Engineer: Which surface does this nanobody cover on the target, a Rho termination factor N-terminal domain-containing protein from Hyphomicrobiales?

Target: MFRRFKRRFEYRNDDGQKVTIPRNWAGEVTEEVAALADAADATLRDRKKAAKADDGESKVKPLAKMTKDELIAEAGLRGITIDPSKTKDEIVSAIEAAASAAS

Starting nanobody: QVQLVETGGGLVQPGGSLKLSCAASGSTSSIFDVGWYRQAPGKQRELVATMDIYGDTDSEDSVKGRFTISRDNAKNTVYLQMNSLKPEDTAVYYCNALSIYYPFEEYWGQGTQVTVSS

Here is the predicted structure of the unmutated complex.
């Protein structure tokens, strides 16, 4: 189930390990995690509202003008897995490839 | 690997103020959501305040209006300004850095003691 998080959310996975989901992260979670996070008021439930949760901060700057650190943050917030040891150009390409696949 | 070192703890009277610092060092290119936790004797560690990569903050209701998280990216340092301290704020305070991309790796400092007592 897709969720965007409006605050940190902590839970224990099936192996008993603590997992902490950062504020502003969006991605797929299990039905169990979604139910726990929703009950804790840690999520935006409406997918349209979840897509708008970070309105006005990241969308005014082209990827090519972002620093590497900004690109890593942008990928993380989009739920894209990237290798932070990659170059800026490689990270831009990975974000753009993921955006194309989603559309 | 990221290393976090907290400073600024100590003994303070009720109603007093302290400012905690958390210096970050290490060989990582990751951007972090940063936070402060505390653990009182015999209790579970609890989240106190966080700041995301955009500078937006969140805090526990019991400290809202009294504690302020801030950061100085040029110094790789996170701060917790604590005002109107109460005896129930007595705890070890831990700095925390959370990777914002999966897997969400957490890094912790060793903690600094804050004691609020007459």

Analyst: It covers strands and loops around target Arg8, Thr20 and Pro22, plus a helix bearing Ala73 and Leu77. All structures and binding outcomes here are computer predictions, not measurements. Numbering is sequential along each chain, rather than by an antibody scheme.

Engineer: Each round is compared with the parent, the best design so far. What does D33G/I53G do, in CDR1 and CDR2?

Analyst: Predicted binding is much weaker. Binder Asp33 forms a salt bridge and a backbone hydrogen bond with target Arg8, while binder Ile53 rests against the helix at Ala73 and Leu77. Glycine offers neither charge nor bulk, and no reliable pose emerges. Either swap could be responsible.

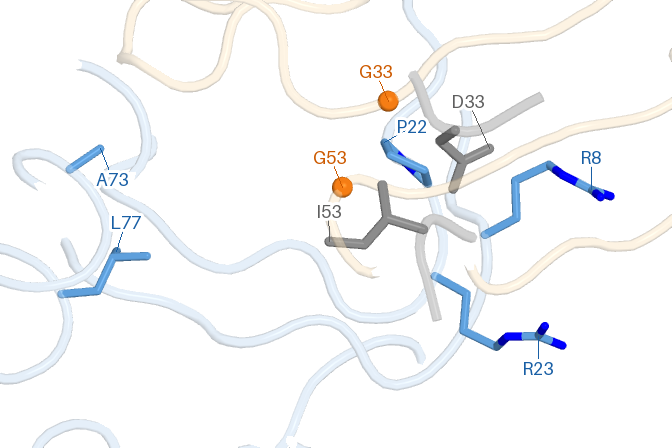
D33G/I53G near target Arg8, Ala73 and Leu77, with old side chains gray, new ones orange and target residues blue. Each close-up shows one of several predicted models, with close polar atoms joined by dashes; some don't hold up in repeat predictions, and the text doesn't count them.

Engineer: And D52E/T57Q, both in CDR2?

Analyst: Predicted binding is essentially unchanged, so the parent stays. Binder Asp52 hydrogen-bonds to target Asn24, and binder Thr57 makes a backbone hydrogen bond with target Arg23. The longer replacements only graze that area, suggesting these bonds are dispensable.

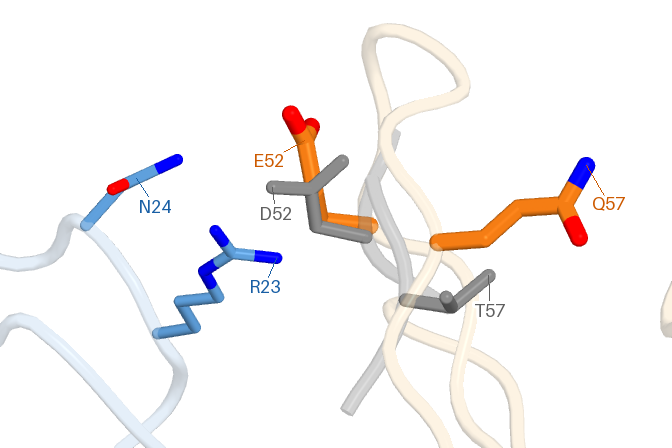
D52E/T57Q beside target Arg23 and Asn24.

Engineer: What about D33L/F104L, which involves CDR3?

Analyst: Computed binding goes down sharply, with no dependable pose. Leucine at 33 cannot pair with target Arg8's charge. At 104 it replaces a ring lying against target Thr20, Ile21, Pro22 and Trp25. Their separate costs are unknown.

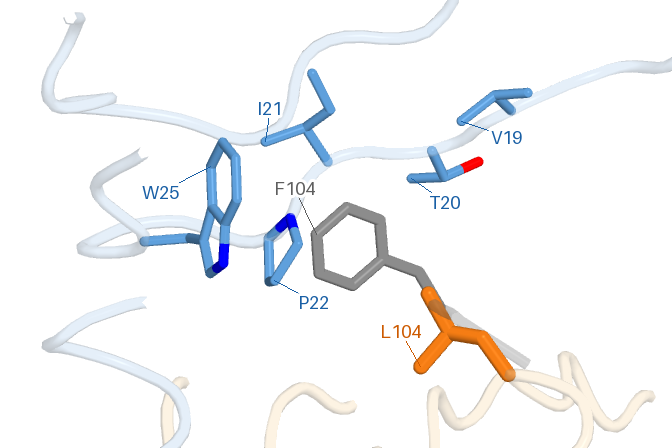
F104L overlaid on the parent's pose, near target Thr20, Ile21, Pro22 and Trp25.

Engineer: How does L98S fare in CDR3?

Analyst: Predicted affinity falls steeply. Binder Leu98 nestles against target Arg8, Thr20 and Pro22. Small, polar serine probably leaves that space unfilled, and the binder's placement becomes uncertain.

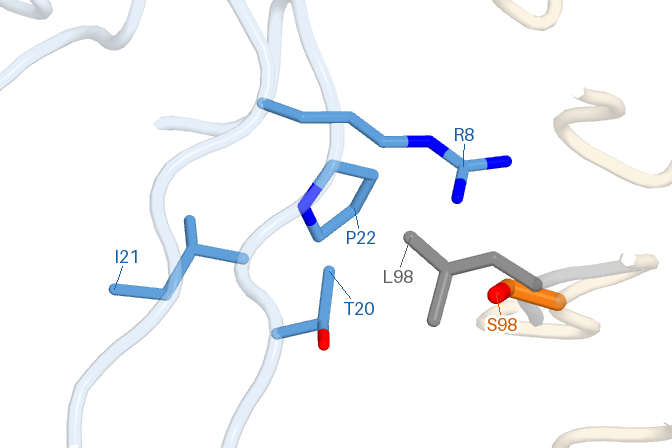
L98S overlaid on the parent's pose, near target Arg8, Thr20 and Pro22.

Engineer: What happens with D33F/F104Y?

Analyst: The pair is expected to reduce affinity greatly, and yields no trustworthy pose. Tyrosine keeps the ring at 104 but brings a hydroxyl to a largely nonpolar patch. Phenylalanine at 33 removes the charge facing target Arg8, so tyrosine cannot be judged separately.

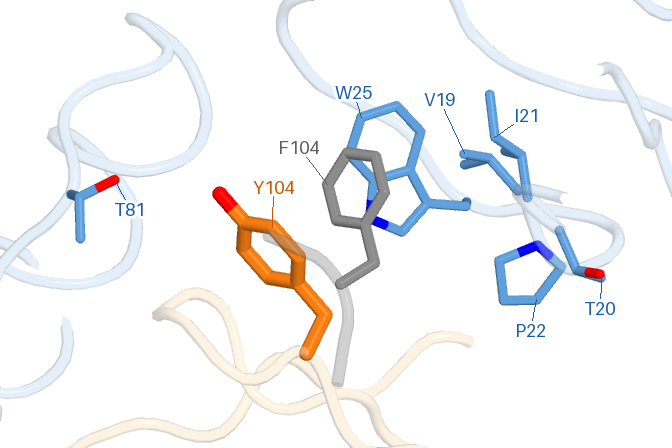
F104Y with target Thr20, Ile21, Pro22 and Trp25.

Engineer: And E106Q, in CDR3?

Analyst: Predicted binding is greatly reduced. Binder Glu106 makes a salt bridge with target Lys18, and both touches and hydrogen-bonds to target Thr20. Glutamine is similar in shape but neutral, and no firm pose remains, which points to the charge mattering.

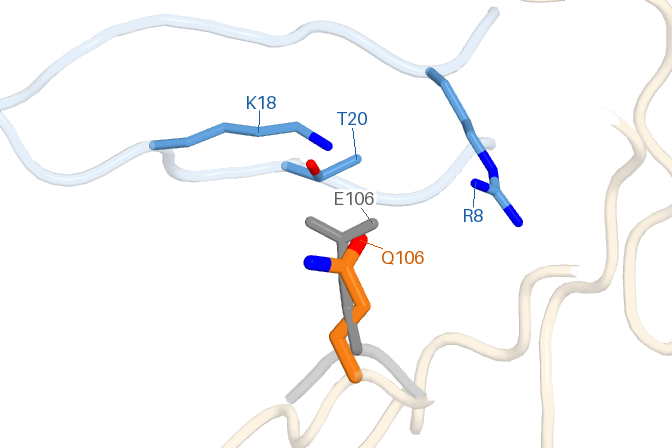
E106Q overlaid on the parent's pose, near target Lys18 and Thr20.

Engineer: What comes of V34I/Y101S, in CDR1 and CDR3?

Analyst: Predicted binding is stronger, and this becomes the parent. Binder residue 34 only brushes target Arg8, before and after. Tyr101 leans on target Ile72, whereas Ser101 meets target Gly76. Binder Ile31 gains contact with target Glu70, and binder Glu106 loses its packing against target Thr20. These shifts don't reveal which swap helps.

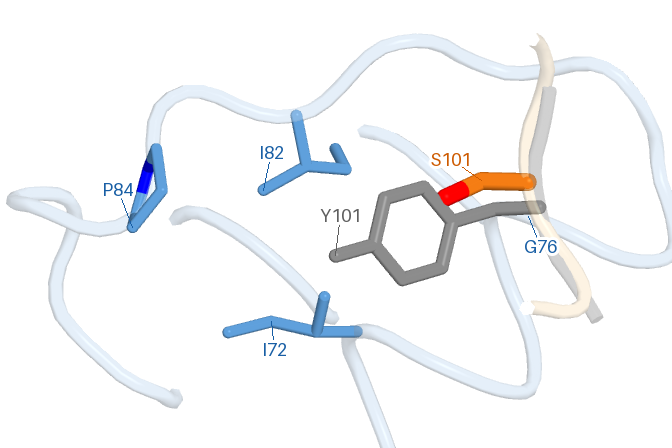
Y101S beside target Ile72 and Gly76.

Engineer: What does D58P do in CDR2?

Analyst: Predicted affinity holds about level, so the swap isn't kept. Binder Asp58 skims target Arg7 and Arg23. Proline settles against Arg23, but binder Thr57 loses its backbone hydrogen bond there, perhaps an even trade.

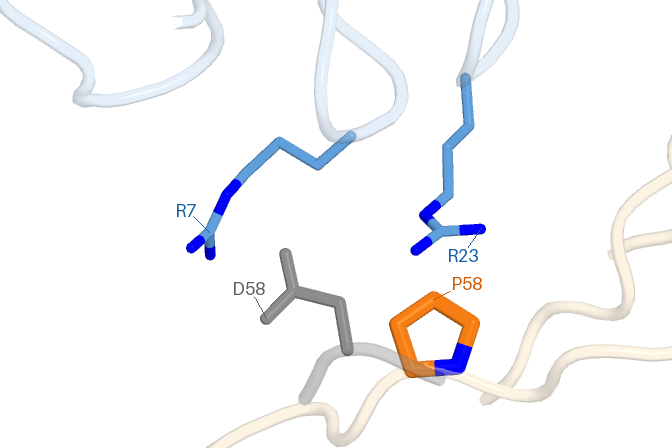
D58P beside target Arg7 and Arg23.

Engineer: And Y54V, in the same loop?

Analyst: Computed binding goes down a long way. In this parent, binder Tyr54 lies against target Val60 and Leu77 and hydrogen-bonds to target Glu74. Valine, apparently too short, makes no lasting contact. Binder Ile31 and Ile100 also lose contacts with the helix.

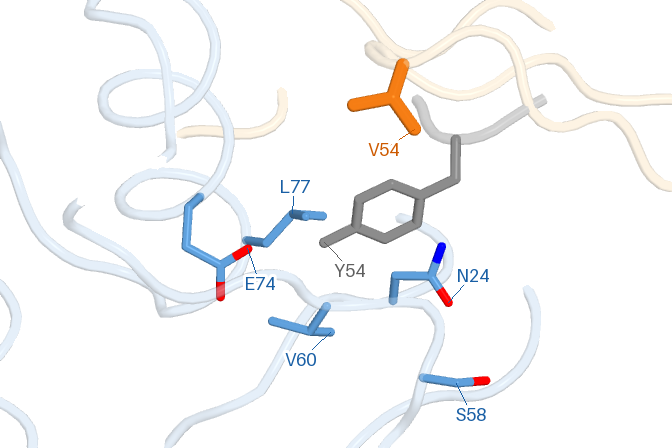
Y54V with target Val60, Glu74 and Leu77.

Engineer: How about I53L next door?

Analyst: Predicted binding is far weaker. Leucine keeps isoleucine's contacts with target Ala73 and Leu77 and adds Glu70. However, binder Asp52 loses a salt bridge it has in this parent with target Arg23, and binder Glu106 approaches the like-charged target Glu10. Different branching may unsettle the fit, though the local contacts don't explain so large a drop.

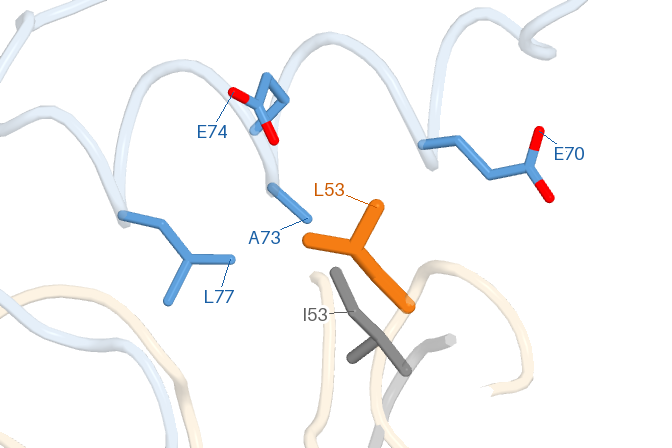
I53L against target Glu70, Ala73 and Leu77.

Engineer: What is the result of G35R/Y54N, in CDR1 and CDR2?

Analyst: Predicted affinity falls heavily, with no credible pose. Binder Gly35 lies just beside target Arg8, where another arginine could crowd and repel it. Asparagine at 54 lacks the ring that meets target Val60 and Leu77. Either could account for it.

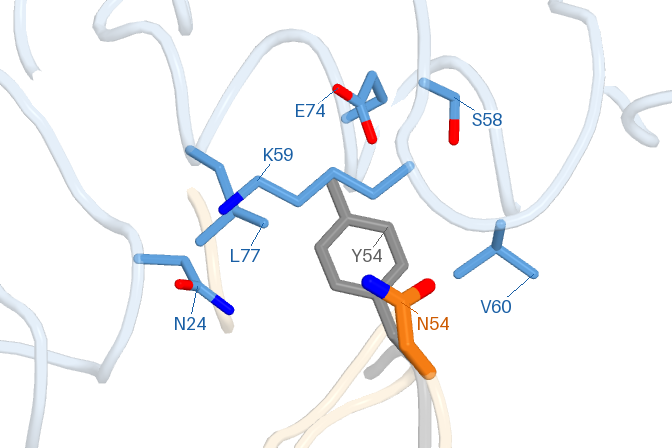
Y54N overlaid on the parent's pose, near target Val60, Glu74 and Leu77.

Engineer: And S29Y/D33E, both in CDR1?

Analyst: Predicted binding is much reduced, and the pose is unresolved. Binder Ser29 hardly reaches target Asp69, while binder Asp33 holds target Arg8 and now touches Pro22. Glutamate keeps the charge but may be too long. Tyrosine's bulk at 29 could equally be the cause.

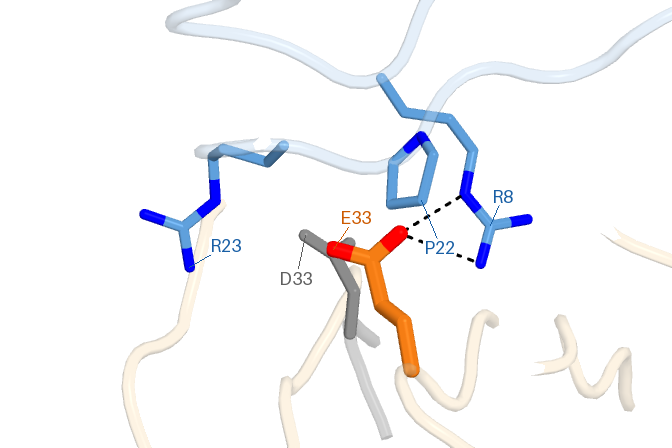
D33E with target Arg8, Pro22 and Arg23.

Engineer: What does T50S do in CDR2?

Analyst: Computed binding goes down. Binder Thr50 presses against target Arg8, whereas serine scarcely reaches it. Threonine's methyl group probably helps enclose the arginine.

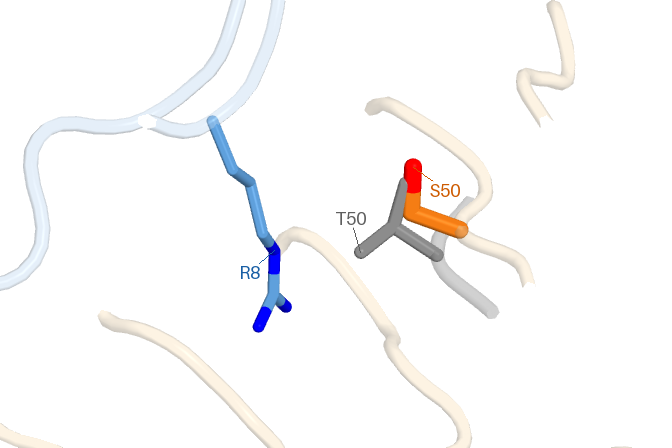
T50S beside target Arg8.

Engineer: What about Y54Q/I100M, in CDR2 and CDR3?

Analyst: This is expected to reduce affinity substantially, and no convincing pose appears. Glutamine removes the ring at 54. Flexible methionine replaces a branched isoleucine touching target Pro22, Ala73 and Leu77. Losing Tyr54 may suffice, so methionine's effect is unclear.

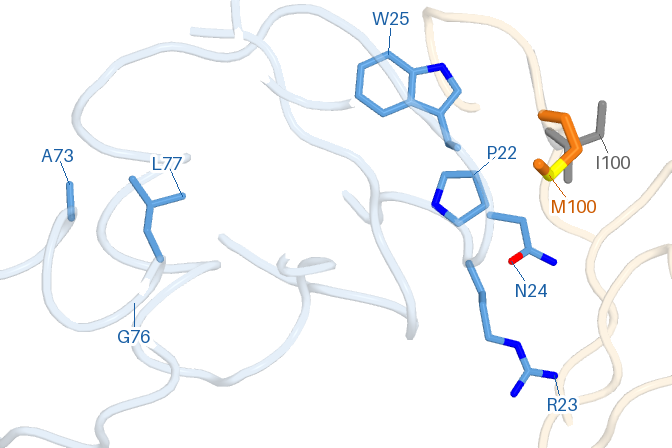
I100M with target Pro22, Ala73 and Leu77.

Engineer: And L98R?

Analyst: Predicted binding is far weaker, with no settled pose. Arginine brings length and positive charge to leucine's place against target Arg8, Thr20 and Pro22. Together with the serine result, this suggests the site prefers a medium-sized hydrophobic side chain.

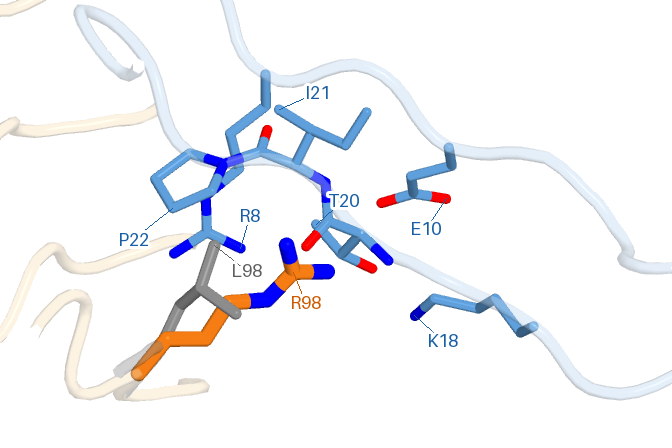
L98R overlaid on the parent's pose, near target Arg8, Thr20 and Pro22.

Engineer: How does I53R/D56F fare in CDR2?

Analyst: Predicted affinity falls drastically, leaving the binder's position in doubt. Arginine puts a charge where isoleucine meets nonpolar target Ala73 and Leu77. Phenylalanine replaces an aspartate in faint contact with target Arg23. Both are plausible causes.

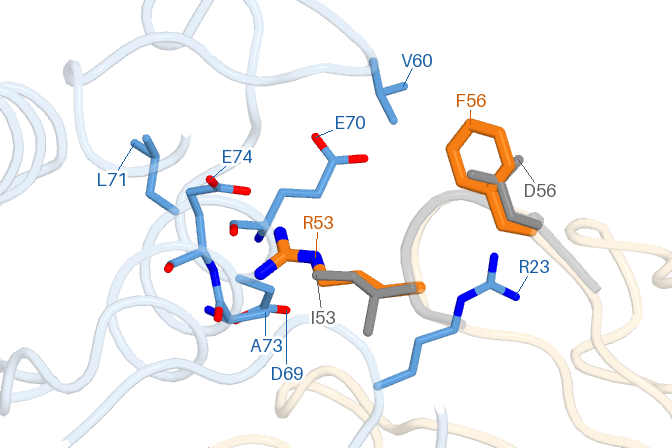
I53R/D56F overlaid on the parent's pose, near target Arg23 and Ala73.

Engineer: What happens with I100L?

Analyst: Predicted binding is improved, making this the parent. Leucine touches the same target residues, Pro22, Ala73 and Leu77, but its neighbours adjust. Binder Ile31, Phe104 and Glu106 gain contact with target Ala73, Gly76 and Thr20, respectively. Binder Leu98 loses target Arg8, and Phe104 loses target Thr20 and Ile21. These mixed changes give no clear explanation.

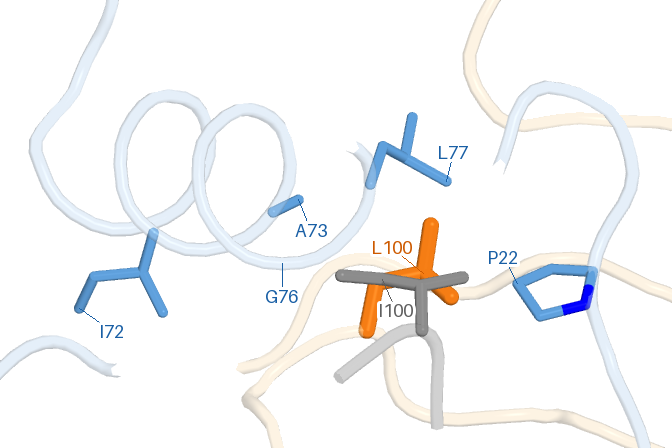
I100L with target Pro22, Ala73 and Leu77.

Engineer: And L100T/S101Y?

Analyst: Predicted affinity rises, and both swaps are carried forward. Binder Thr100 gives up target Pro22 but still touches Ala73 and Leu77. It hydrogen-bonds to Ala73's backbone and forms a backbone-to-backbone bond with Leu77. Tyr101 again rests on target Ile72, which Ser101 only grazes in the parent, and binder Leu98 regains target Arg8. The new bonds plausibly help, but neither swap is isolated.

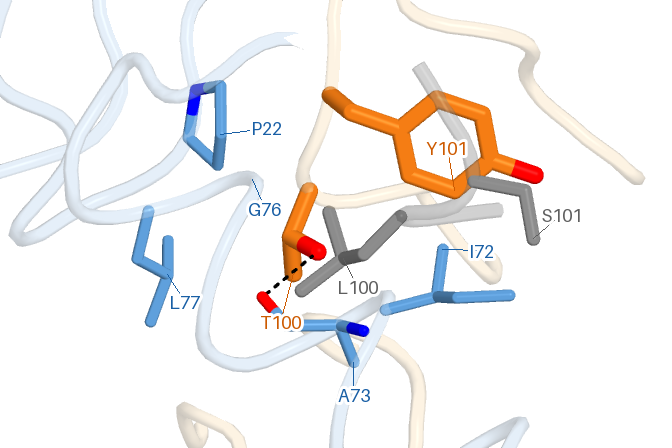
L100T/S101Y with target Ile72, Ala73 and Leu77.

Engineer: What does Y54Q/T57K do?

Analyst: Computed binding goes down markedly, and the pose moves. Binder Tyr54 now spans target Lys59, Val60, Glu74 and Leu77, while glutamine holds no stable contact. Binder Ile31 and Ile53 lose helix contacts too. Lys57 keeps the backbone hydrogen bond to target Arg23, so the missing ring is the likelier cause.

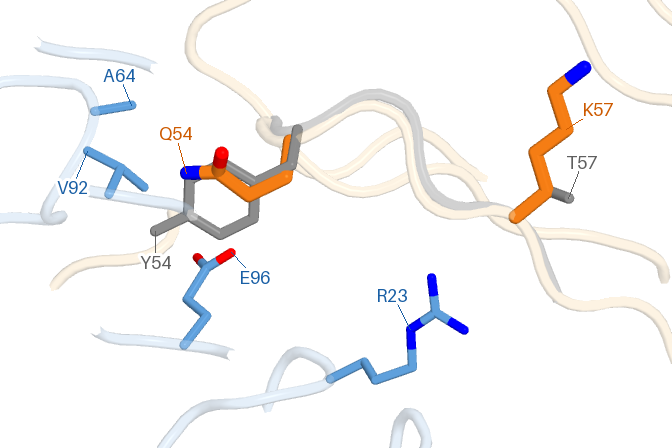
Y54Q/T57K with the parent overlaid on the new pose, showing target Arg23, Ala64, Val92 and Glu96.

Engineer: Which design is best overall?

Analyst: The one from L100T/S101Y: QVQLVETGGGLVQPGGSLKLSCAASGSTSSIFDIGWYRQAPGKQRELVATMDIYGDTDSEDSVKGRFTISRDNAKNTVYLQMNSLKPEDTAVYYCNALSTYYPFEEYWGQGTQVTVSS

With Tyr101 restored, it differs from the start only by V34I/I100T. Its predicted binding is much stronger, and its interface is modelled with confidence.

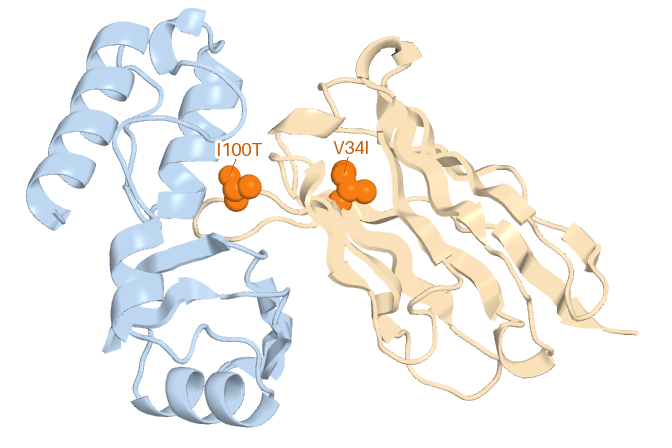
The final complex, target pale blue and binder pale orange, with side chains that differ from the start as orange spheres.

Engineer: So what does this target want from a binder?

Analyst: The predictions favor enclosing target Arg8, with binder Asp33 supplying charge, Tyr37 and Asn96 hydrogen bonds, and Leu47, Thr50 and Leu98 packing. Along the strand they favor a negative Glu106 facing target Lys18, with Leu98 and Phe104 against target Pro22. The evidence for Asp33 and Phe104 comes only from paired swaps.

At the helix, they favor binder Ile53 and a long aromatic Tyr54. Position 100 needs to meet target Ala73 and Leu77: leucine ranks above isoleucine, and threonine, alongside Tyr101, adds hydrogen bonds to the target's backbone. Binder positions 52, 57, 58 and 101 appear more tolerant.

The predictions argue against neutralizing Glu106, shrinking Thr50, putting a small polar or positive residue at 98, or removing the ring at 54. Even leucine in place of Ile53 carries a large predicted cost.